# Substitutions in an antibody Fv against a recombinase family protein

The target was a recombinase family protein from Bacilli, possibly a single domain of it. Its binding site was a largely helical surface, on which a hydrophobic patch lay among charged side chains. Every structure, and every gain, loss or tie described here, was computed rather than measured.

Target sequence: MKIGYARVSTGLQNLDLQEDSLKSEGCQKIFTDKISGAKSKRPGLKNAIDFAREGGTIVVWQLDRLGRNMQDLITIVNLLNDRGISFYSIQENITMDKSSSTGQLMFHLFAAFAE

Starting Fv: VH: EVQLQQSGPELVKPGASVKMSCKASGYTITSRIMHWVKQKPGQGLEWIGYIIPRYGIAKYNEKFKGKATLTSDKSSSTAYMELSSLTSEDSAVYYCARFGPMAYWGQGTLVTVSA VL: DIVMTQSPATLSVTPGDRVSLSCRASQSVGDNVHWYRQKSHESPRLLIKYANELASGIPSRFSGSGSGSDFTLSINSVEPEDVGVYYCQNDDIFTSTFGSGTKLEIK

Folding the sequences together gives this model.
Amino acid sequence: MKIGYARVSTGLQNLDLQEDSLKSEGCQKIFTDKISGAKSKRPGLKNAIDFAREGGTIVVWQLDRLGRNMQDLITIVNLLNDRGISFYSIQENITMDKSSSTGQLMFHLFAAFAE
Amino acid sequence: EVQLQQSGPELVKPGASVKMSCKASGYTITSRIMHWVKQKPGQGLEWIGYIIPRYGIAKYNEKFKGKATLTSDKSSSTAYMELSSLTSEDSAVYYCARFGPMAYWGQGTLVTVSA
Amino acid sequence: DIVMTQSPATLSVTPGDRVSLSCRASQSVGDNVHWYRQKSHESPRLLIKYANELASGIPSRFSGSGSGSDFTLSINSVEPEDVGVYYCQNDDIFTSTFGSGTKLEIK
Repeated sequence: MKIGYARVSTGLQNLDLQEDSLKSEGCQKIFTDKISGAKSKRPGLKNAIDFAREGGTIVVWQLDRLGRNMQDLITIVNLLNDRGISFYSIQENITMDKSSSTGQLMFHLFAAFAE
Repeated sequence: EVQLQQSGPELVKPGASVKMSCKASGYTITSRIMHWVKQKPGQGLEWIGYIIPRYGIAKYNEKFKGKATLTSDKSSSTAYMELSSLTSEDSAVYYCARFGPMAYWGQGTLVTVSA
Repeated sequence: DIVMTQSPATLSVTPGDRVSLSCRASQSVGDNVHWYRQKSHESPRLLIKYANELASGIPSRFSGSGSGSDFTLSINSVEPEDVGVYYCQNDDIFTSTFGSGTKLEIK
């Protein structure tokens, strides 16, 4: 089961394009956050994770929709992995799941590069 | 088989600090997140926080910021929690635990703060 | 933050009784609720994951139900070894919250 997550900051963002991309990827439900600060609560992300369960996949349009900085992204991805939840980012075409040792390496390389 | 072996009981004076350990075996400590939980005598479970051992990233329940410090040493497969400025309110059993589909709990470390 | 409220605080039963323990979340948590039993002088043991999935090695007399904000742990026929304190848990990405516990006693 694919669960989409979309995030926009203050002001008008292209939420419709994120949602369209997530729908095209086969996401059956999409959760959203509209947040303006790095430390804002993320109820949409919490709901997405609660809904996905073990064996589900969280899909985002781009890595920076999931995490605002390297530490945040690493933290969230590791928490997903610990719960048996897979991850996919459309724009970077990056997949992380529990069977992907090579994928785990690729994720680390991309995260380091994005910094 | 997975095991979490915690250090023995501690009797400490008010104002001091204590550092307890949680040694992981049967898995690679850097593959999973380690949580810590407090239980005062006769009371319920209170989540302290977690550490991501691979990166040394720790997150804390707001109530324990400044009280608890979480660290790990991957070469010894051991996670640590240090409690500072001890008071009688810190007298409790402290557990390390893995959450998720294969939850495992250590046996607990009893900390007694003597008056 | 999520608050998990358990009721009753204490439940006294006779062996063989069917019992139900309640857990209410302060907001919807889907089915992301897990149940633990803690026997005296032991660490907690996982019984039910994701509201209704029986954990490995747990007897079939245990079951769970509910979604959203209201959850129930049921014991079909209580045995003396079931004495202990039962906790519900919501374990999300930002925090983990335990309920206050329900103590199960034998009359």

Residues are numbered sequentially along each chain, not by an antibody scheme, and those of the binder are labelled heavy or light.

In the starting model, heavy I33, Y50, I52, Y55 and I57 lined the target helix running from Q71 to D82, while light I93 rested on target I49, I76 and L79. Acidic light-chain residues formed salt bridges with target K46, R53 and R83. Each variant was built from, and compared with, the best design so far, called the incumbent.

## Heavy Y50A

When heavy Y50A was engineered into the Fv, the target was predicted to find it a looser partner. The tyrosine, in CDR-H2, had lain against target L79, and the alanine variant could not be placed with confidence. A methyl group probably covered too little of this leucine, so the tyrosine was kept.

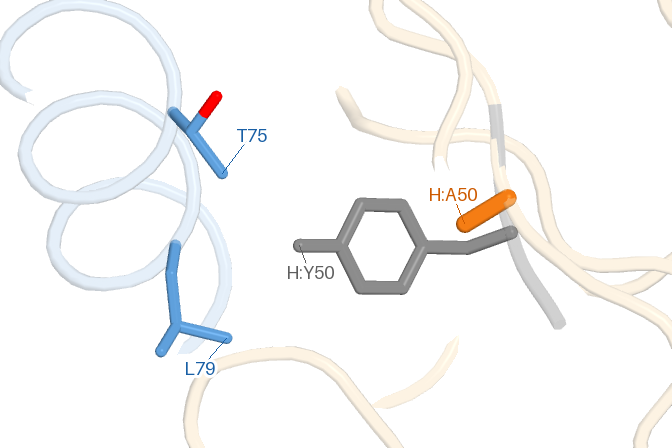
Heavy Y50A is shown with the old side chain in gray, the new one in orange, and target T75 and L79 in blue. In every panel, a dashed line is a polar contact in that particular model; the text follows the consensus of the predictions, so the two can differ.

## Heavy A58T

The heavy A58T variant gained predicted affinity and became the incumbent. Neither side chain at this CDR-H2 position made a lasting contact with the target. Elsewhere, light Y50 gained a backbone hydrogen bond to target R53, light I93 reached target L45, and heavy R32 lost its salt bridge to target D82. The effect may have been indirect, since local contacts did not explain it.

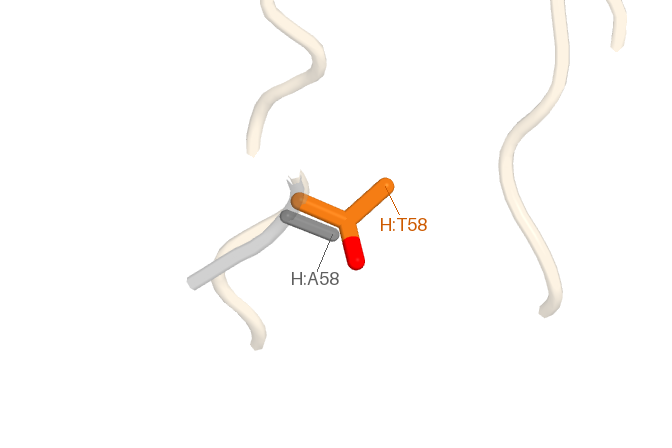
Heavy A58T is shown with no target residue near enough to draw.

## Light S28K and light I93Y

The computed effect of light S28K with light I93Y was strongly unfavorable for binding, and both were discarded. The CDR-L1 serine had only grazed target K46, whereas the CDR-L3 isoleucine had nestled among target L45, I49, I76 and L79. No reliable complex emerged for the variant. Tyrosine may have been too large for that aliphatic patch, although a lysine near target K46 could also have been repelled.

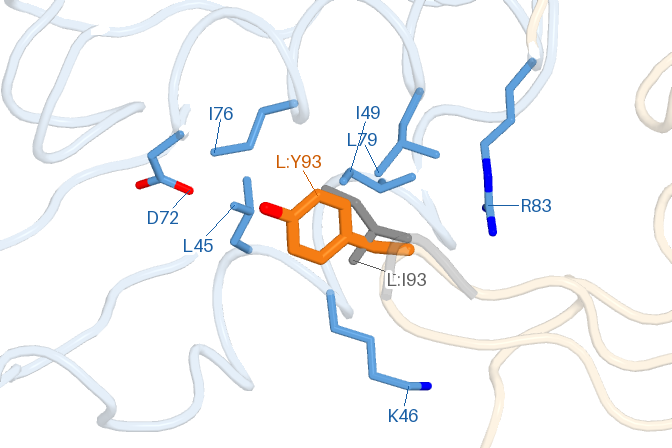
Light I93Y is shown among target L45, K46, I49, D72, I76, L79 and R83.

## Heavy R32F and light N52S

Against the target, the variant carrying heavy R32F and light N52S was predicted to perform far worse than the incumbent, which stayed in place. The CDR-H1 arginine had brushed target N81 and D82, and the CDR-L2 asparagine had hydrogen-bonded to target R53. The variant's binding mode was unresolved. Removing a positive charge near an aspartate or shortening a hydrogen-bonding side chain could each have been responsible.

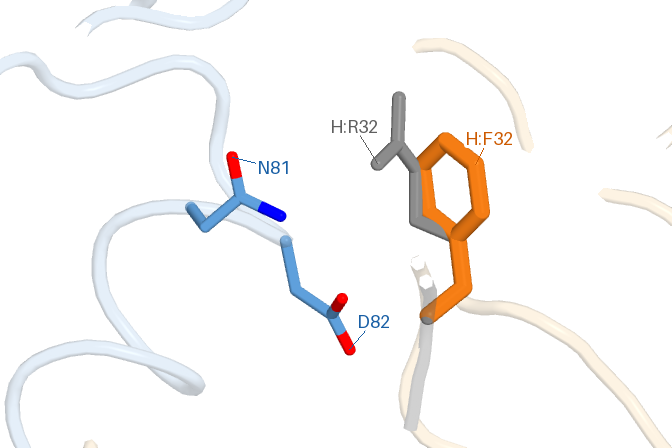
Heavy R32F is laid onto the earlier design's pose beside target N81 and D82.

## Heavy S31F

With heavy S31F installed, the Fv was modelled as a greatly inferior binder and was set aside. This CDR-H1 serine had made a backbone hydrogen bond to target N81, but the variant found no convincing orientation. Phenylalanine has the same backbone groups, so its bulky ring more likely disturbed the loop's approach to the helix.

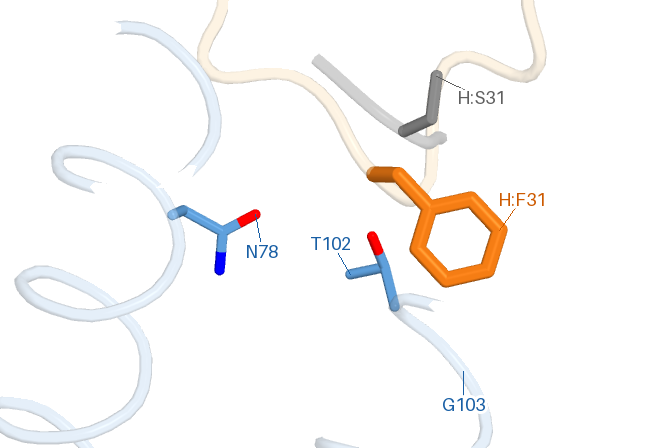
Heavy S31F is shown with target N78, T102 and G103.

## Light D31S and light I93Q

Modelling suggested that, upon light D31S and light I93Q, the binder lost much of its affinity, and neither was retained. The CDR-L1 aspartate had formed a salt bridge with target R53, and the isoleucine had occupied the hydrophobic patch. No dependable pose remained. Serine removed the charge and glutamine offered a polar amide to a nonpolar surface; both were plausible costs, but they could not be separated.

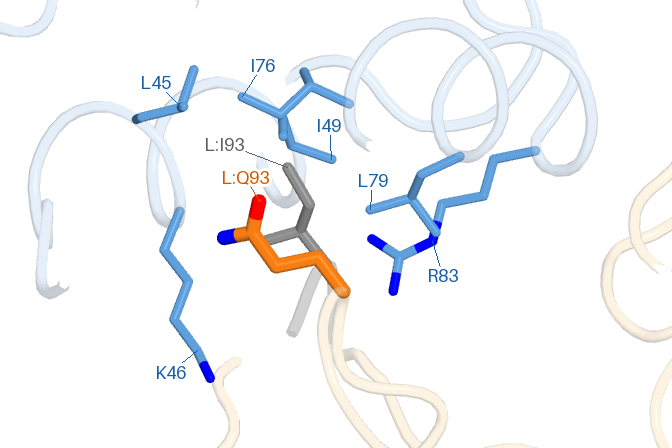
Light I93Q is shown among target L45, K46, I49, I76, L79 and R83.

## Heavy R32Y and heavy I57L

When heavy R32Y and heavy I57L were introduced, the target was predicted to find the Fv an about equally good partner, so the incumbent stood. The pose, however, changed. Heavy residue 32 moved from the edge of target N81 and D82 onto Q71, while heavy residue 57, in CDR-H2, left target Q71 and I74 for M106 and F110. The tie therefore said little about how either side chain suited the original arrangement.

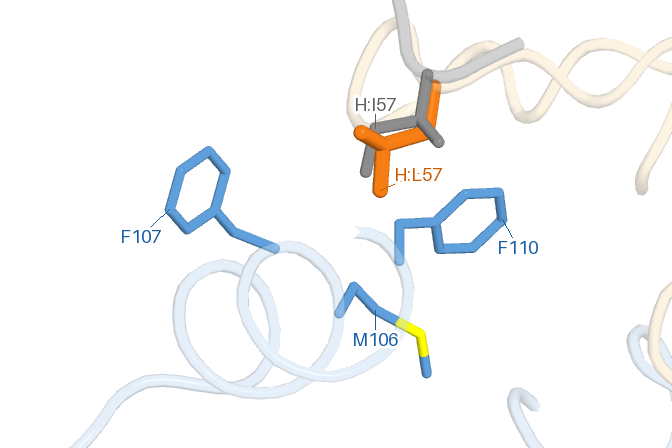
Heavy I57L is shown near target M106, F107 and F110, with the old binder laid onto the new pose.

## Light Y50E

The light Y50E variant lost predicted affinity and was dropped. The CDR-L2 tyrosine had leaned on target R53 and made a backbone hydrogen bond to it. Glutamate might have paired with that arginine, but the Fv adopted another pose, in which the new residue made a salt bridge to target R68 and a backbone hydrogen bond to target K39. Aromatic packing apparently served better here than another negative charge.

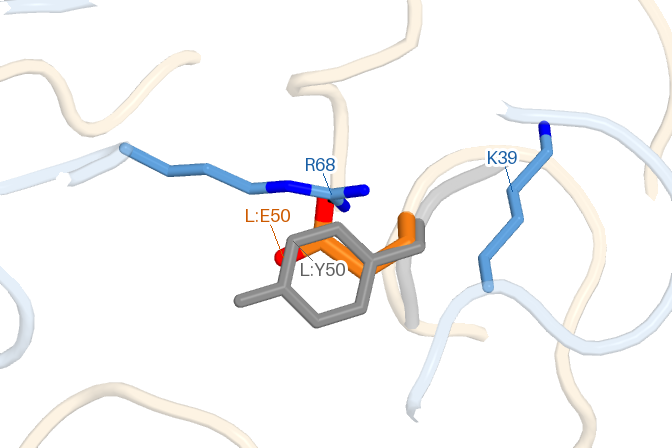
Light Y50E is shown near target K39 and R68, with the old binder laid onto the new pose.

## Heavy P101L and light G30Y

The computed effect of heavy P101L with light G30Y was favorable for binding, and both joined heavy A58T in the incumbent. In CDR-H3, leucine kept the proline's contacts with target E54 and R83, reached target G84, and formed a main-chain hydrogen bond with the backbone of target D82. Unlike proline, leucine has a backbone NH to donate, which may have allowed that bond.

In CDR-L1, the glycine had made no persistent contact, whereas tyrosine spread over target F31, N47, D50 and F51. Light F94 also gained contact with target K46, while light Y50 lost its backbone hydrogen bond to target R53. Both substitutions extended the interface, and neither could be credited alone.

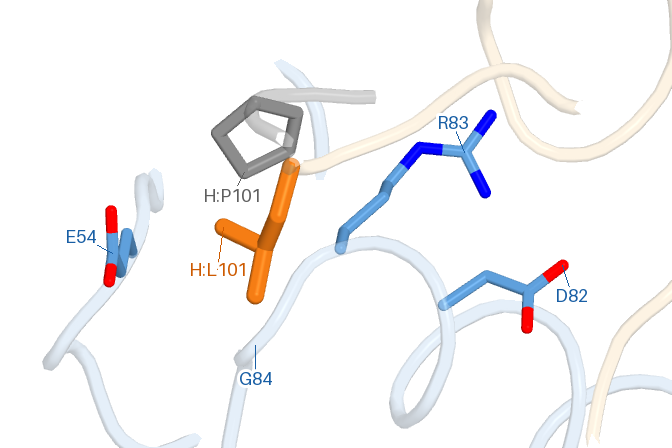
Heavy P101L is shown with target E54, D82, R83 and G84.

## Light E53Q and light D92Q

The variant with light E53Q and light D92Q was predicted to perform worse than the incumbent and was rejected. In CDR-L2, light residue 53 lost its salt bridge to target R53. In CDR-L3, light residue 92 lost its bridge to target K46, though it still touched that lysine and kept a backbone hydrogen bond to target R83.

Light I93 gained contact with target I76, but heavy Y50 parted from target L79 and light F94 from target K46. Neutralizing both acids probably weakened the charge complementarity, with the share of each unknown.

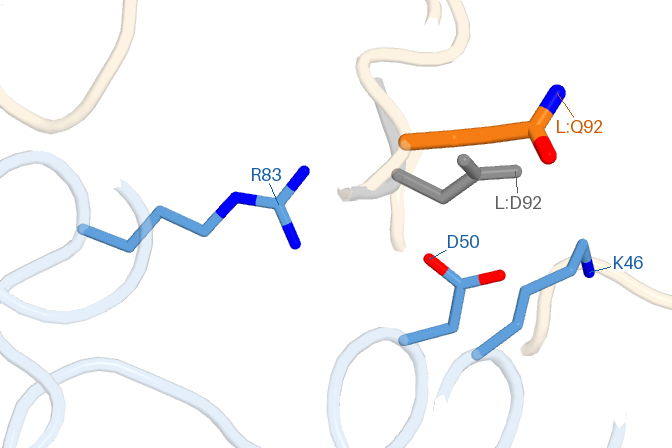
Light D92Q is shown with target K46, D50 and R83.

## Light F94K

With light F94K installed, the Fv was computed to be a far inferior binder, so phenylalanine stayed. Its ring, in CDR-L3, had rested against target R42 and K46, and the lysine variant yielded no trustworthy complex. The likely causes were lost packing and a positive charge placed beside basic residues.

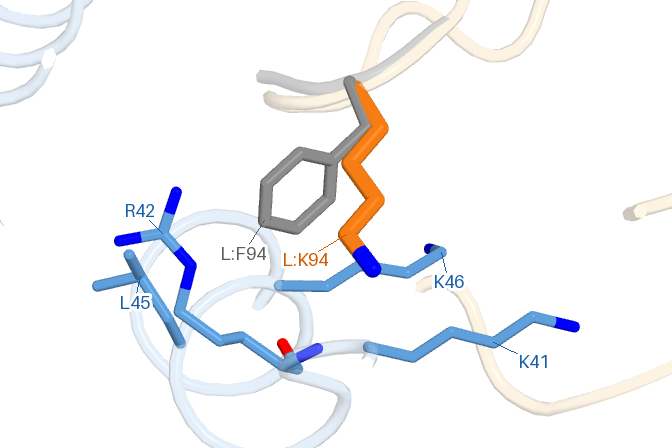
Light F94K is laid onto the earlier design's pose beside target K41, R42, L45 and K46.

## Heavy G100L and light N90D

Modelling suggested that heavy G100L with light N90D sharply reduced affinity, and neither was carried forward. The CDR-L3 asparagine had skimmed target K46 and D50; aspartate formed a salt bridge with the former but sat close to the negative charge of the latter. In CDR-H3, the new leucine merely exchanged glycine's glancing contact with target D82 for one with R83.

Heavy L101 also lost contact with target G84, as did light I2 with target K46. Charge repulsion, reduced loop flexibility or both may have outweighed the new bridge.

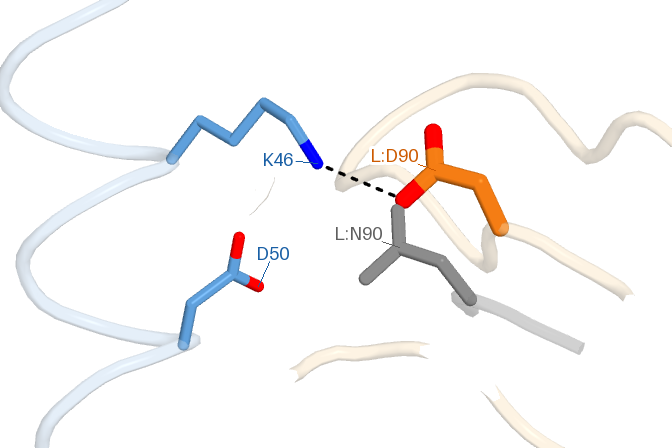
Light N90D is shown with target K46 and D50.

## Heavy S31E and heavy I33V

When heavy S31E and heavy I33V were engineered into CDR-H1, the target was predicted to find the Fv a tighter partner, and this variant became the incumbent. Glutamate, like serine, made only marginal contact with target N81 and D82. Valine gave up target N78 but preserved the packing against L79 and D82 and the backbone hydrogen bond to D82.

Light Y50 gained packing against target E54 and a hydrogen bond to its backbone, while light F94 replaced light I93 against target L45. A subtle reseating of the Fv may have helped, but neither substitution's own contacts explained the gain.

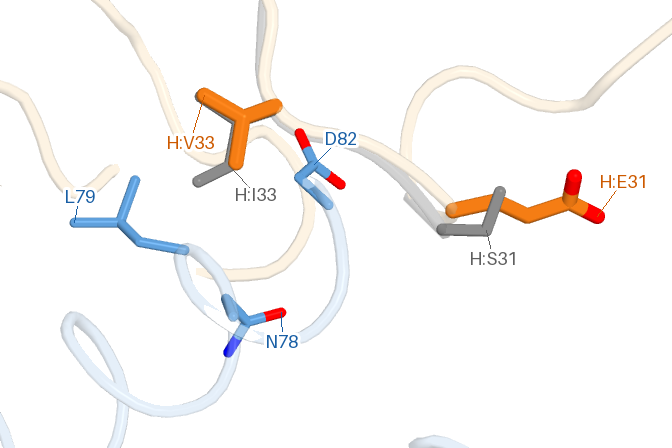
Heavy I33V and heavy S31E are shown with target N78, L79 and D82.

## Heavy R54K and light D92S

The variant with heavy R54K and light D92S roughly kept its predicted affinity, leaving the incumbent unchanged. The CDR-H2 lysine settled against target T102, which arginine had hardly reached. Serine lost the salt bridge to target K46 but removed a negative charge near target D50, while retaining the packing against K46 and the backbone hydrogen bond to R83.

Heavy R32 regained its bridge to target D82, whereas light K49 and Y50 lost their interactions with target E54. Gains and losses seemed to cancel.

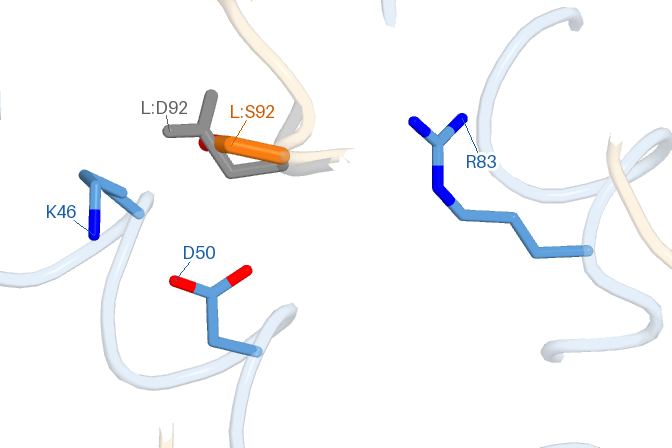
Light D92S is shown with target K46, D50 and R83.

## Heavy R54K and light D31E

The computed effect of heavy R54K with light D31E was about neutral for binding, and neither was adopted. This time the lysine made no stable contact. Glutamate preserved the aspartate's salt bridge to target R53, though not its packing, suggesting that either acid could serve. Light N90 gained a hydrogen bond to target D50, and heavy R32 lost its packing against target D82.

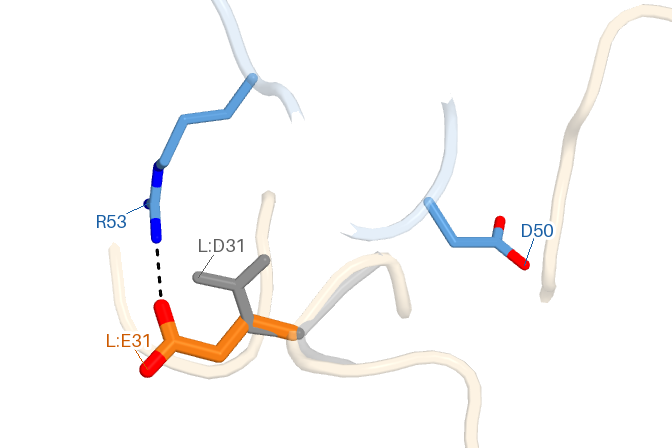
Light D31E is shown with target D50 and R53.

## The final design

The best design carried heavy S31E, I33V, A58T and P101L, together with light G30Y. It was predicted to bind far better than the starting Fv, although confidence in its modelled interface was only moderate.

Final Fv: VH: EVQLQQSGPELVKPGASVKMSCKASGYTITERVMHWVKQKPGQGLEWIGYIIPRYGITKYNEKFKGKATLTSDKSSSTAYMELSSLTSEDSAVYYCARFGLMAYWGQGTLVTVSA VL: DIVMTQSPATLSVTPGDRVSLSCRASQSVYDNVHWYRQKSHESPRLLIKYANELASGIPSRFSGSGSGSDFTLSINSVEPEDVGVYYCQNDDIFTSTFGSGTKLEIK

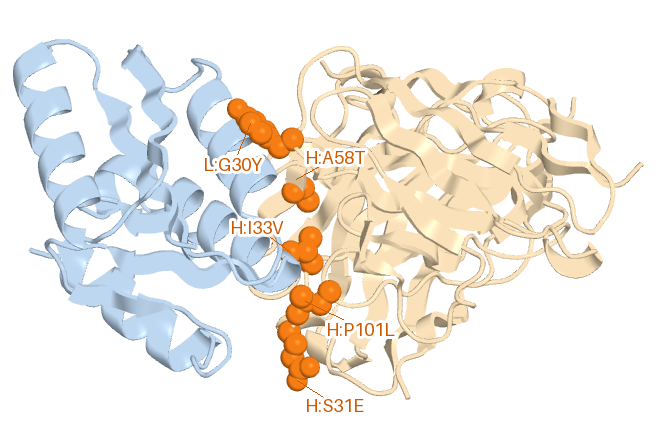
The final complex is shown with the target in pale blue, the binder in pale orange, and side chains that differ from the start as orange spheres.

## What the predictions favored

The predictions favored nonpolar coverage of target L79 and its neighbors by light I93, heavy Y50 and heavy V33, continued along the helix by heavy I52, Y55 and I57. Aromatic rings suited the long charged side chains nearby, with light F94 against target R42 and K46 and light Y50 against target R53 and E54. Light Y30 and heavy L101, tested only together, widened this coverage.

Among polar contacts, the favored design placed acids at light 31 and 53 opposite target R53 and at light 91 opposite target R83, with backbone hydrogen bonds from heavy 33 and 101 to target D82. The charge at light 92 appeared more negotiable.

Single substitutions argued against truncating heavy Y50, placing a bulky ring at heavy 31, or replacing light Y50 with an acid or light F94 with a base. Paired substitutions cautioned, less decisively, against aromatic or polar residues at light 93, bulk at heavy 100, and an acid at light 90 beside target D50.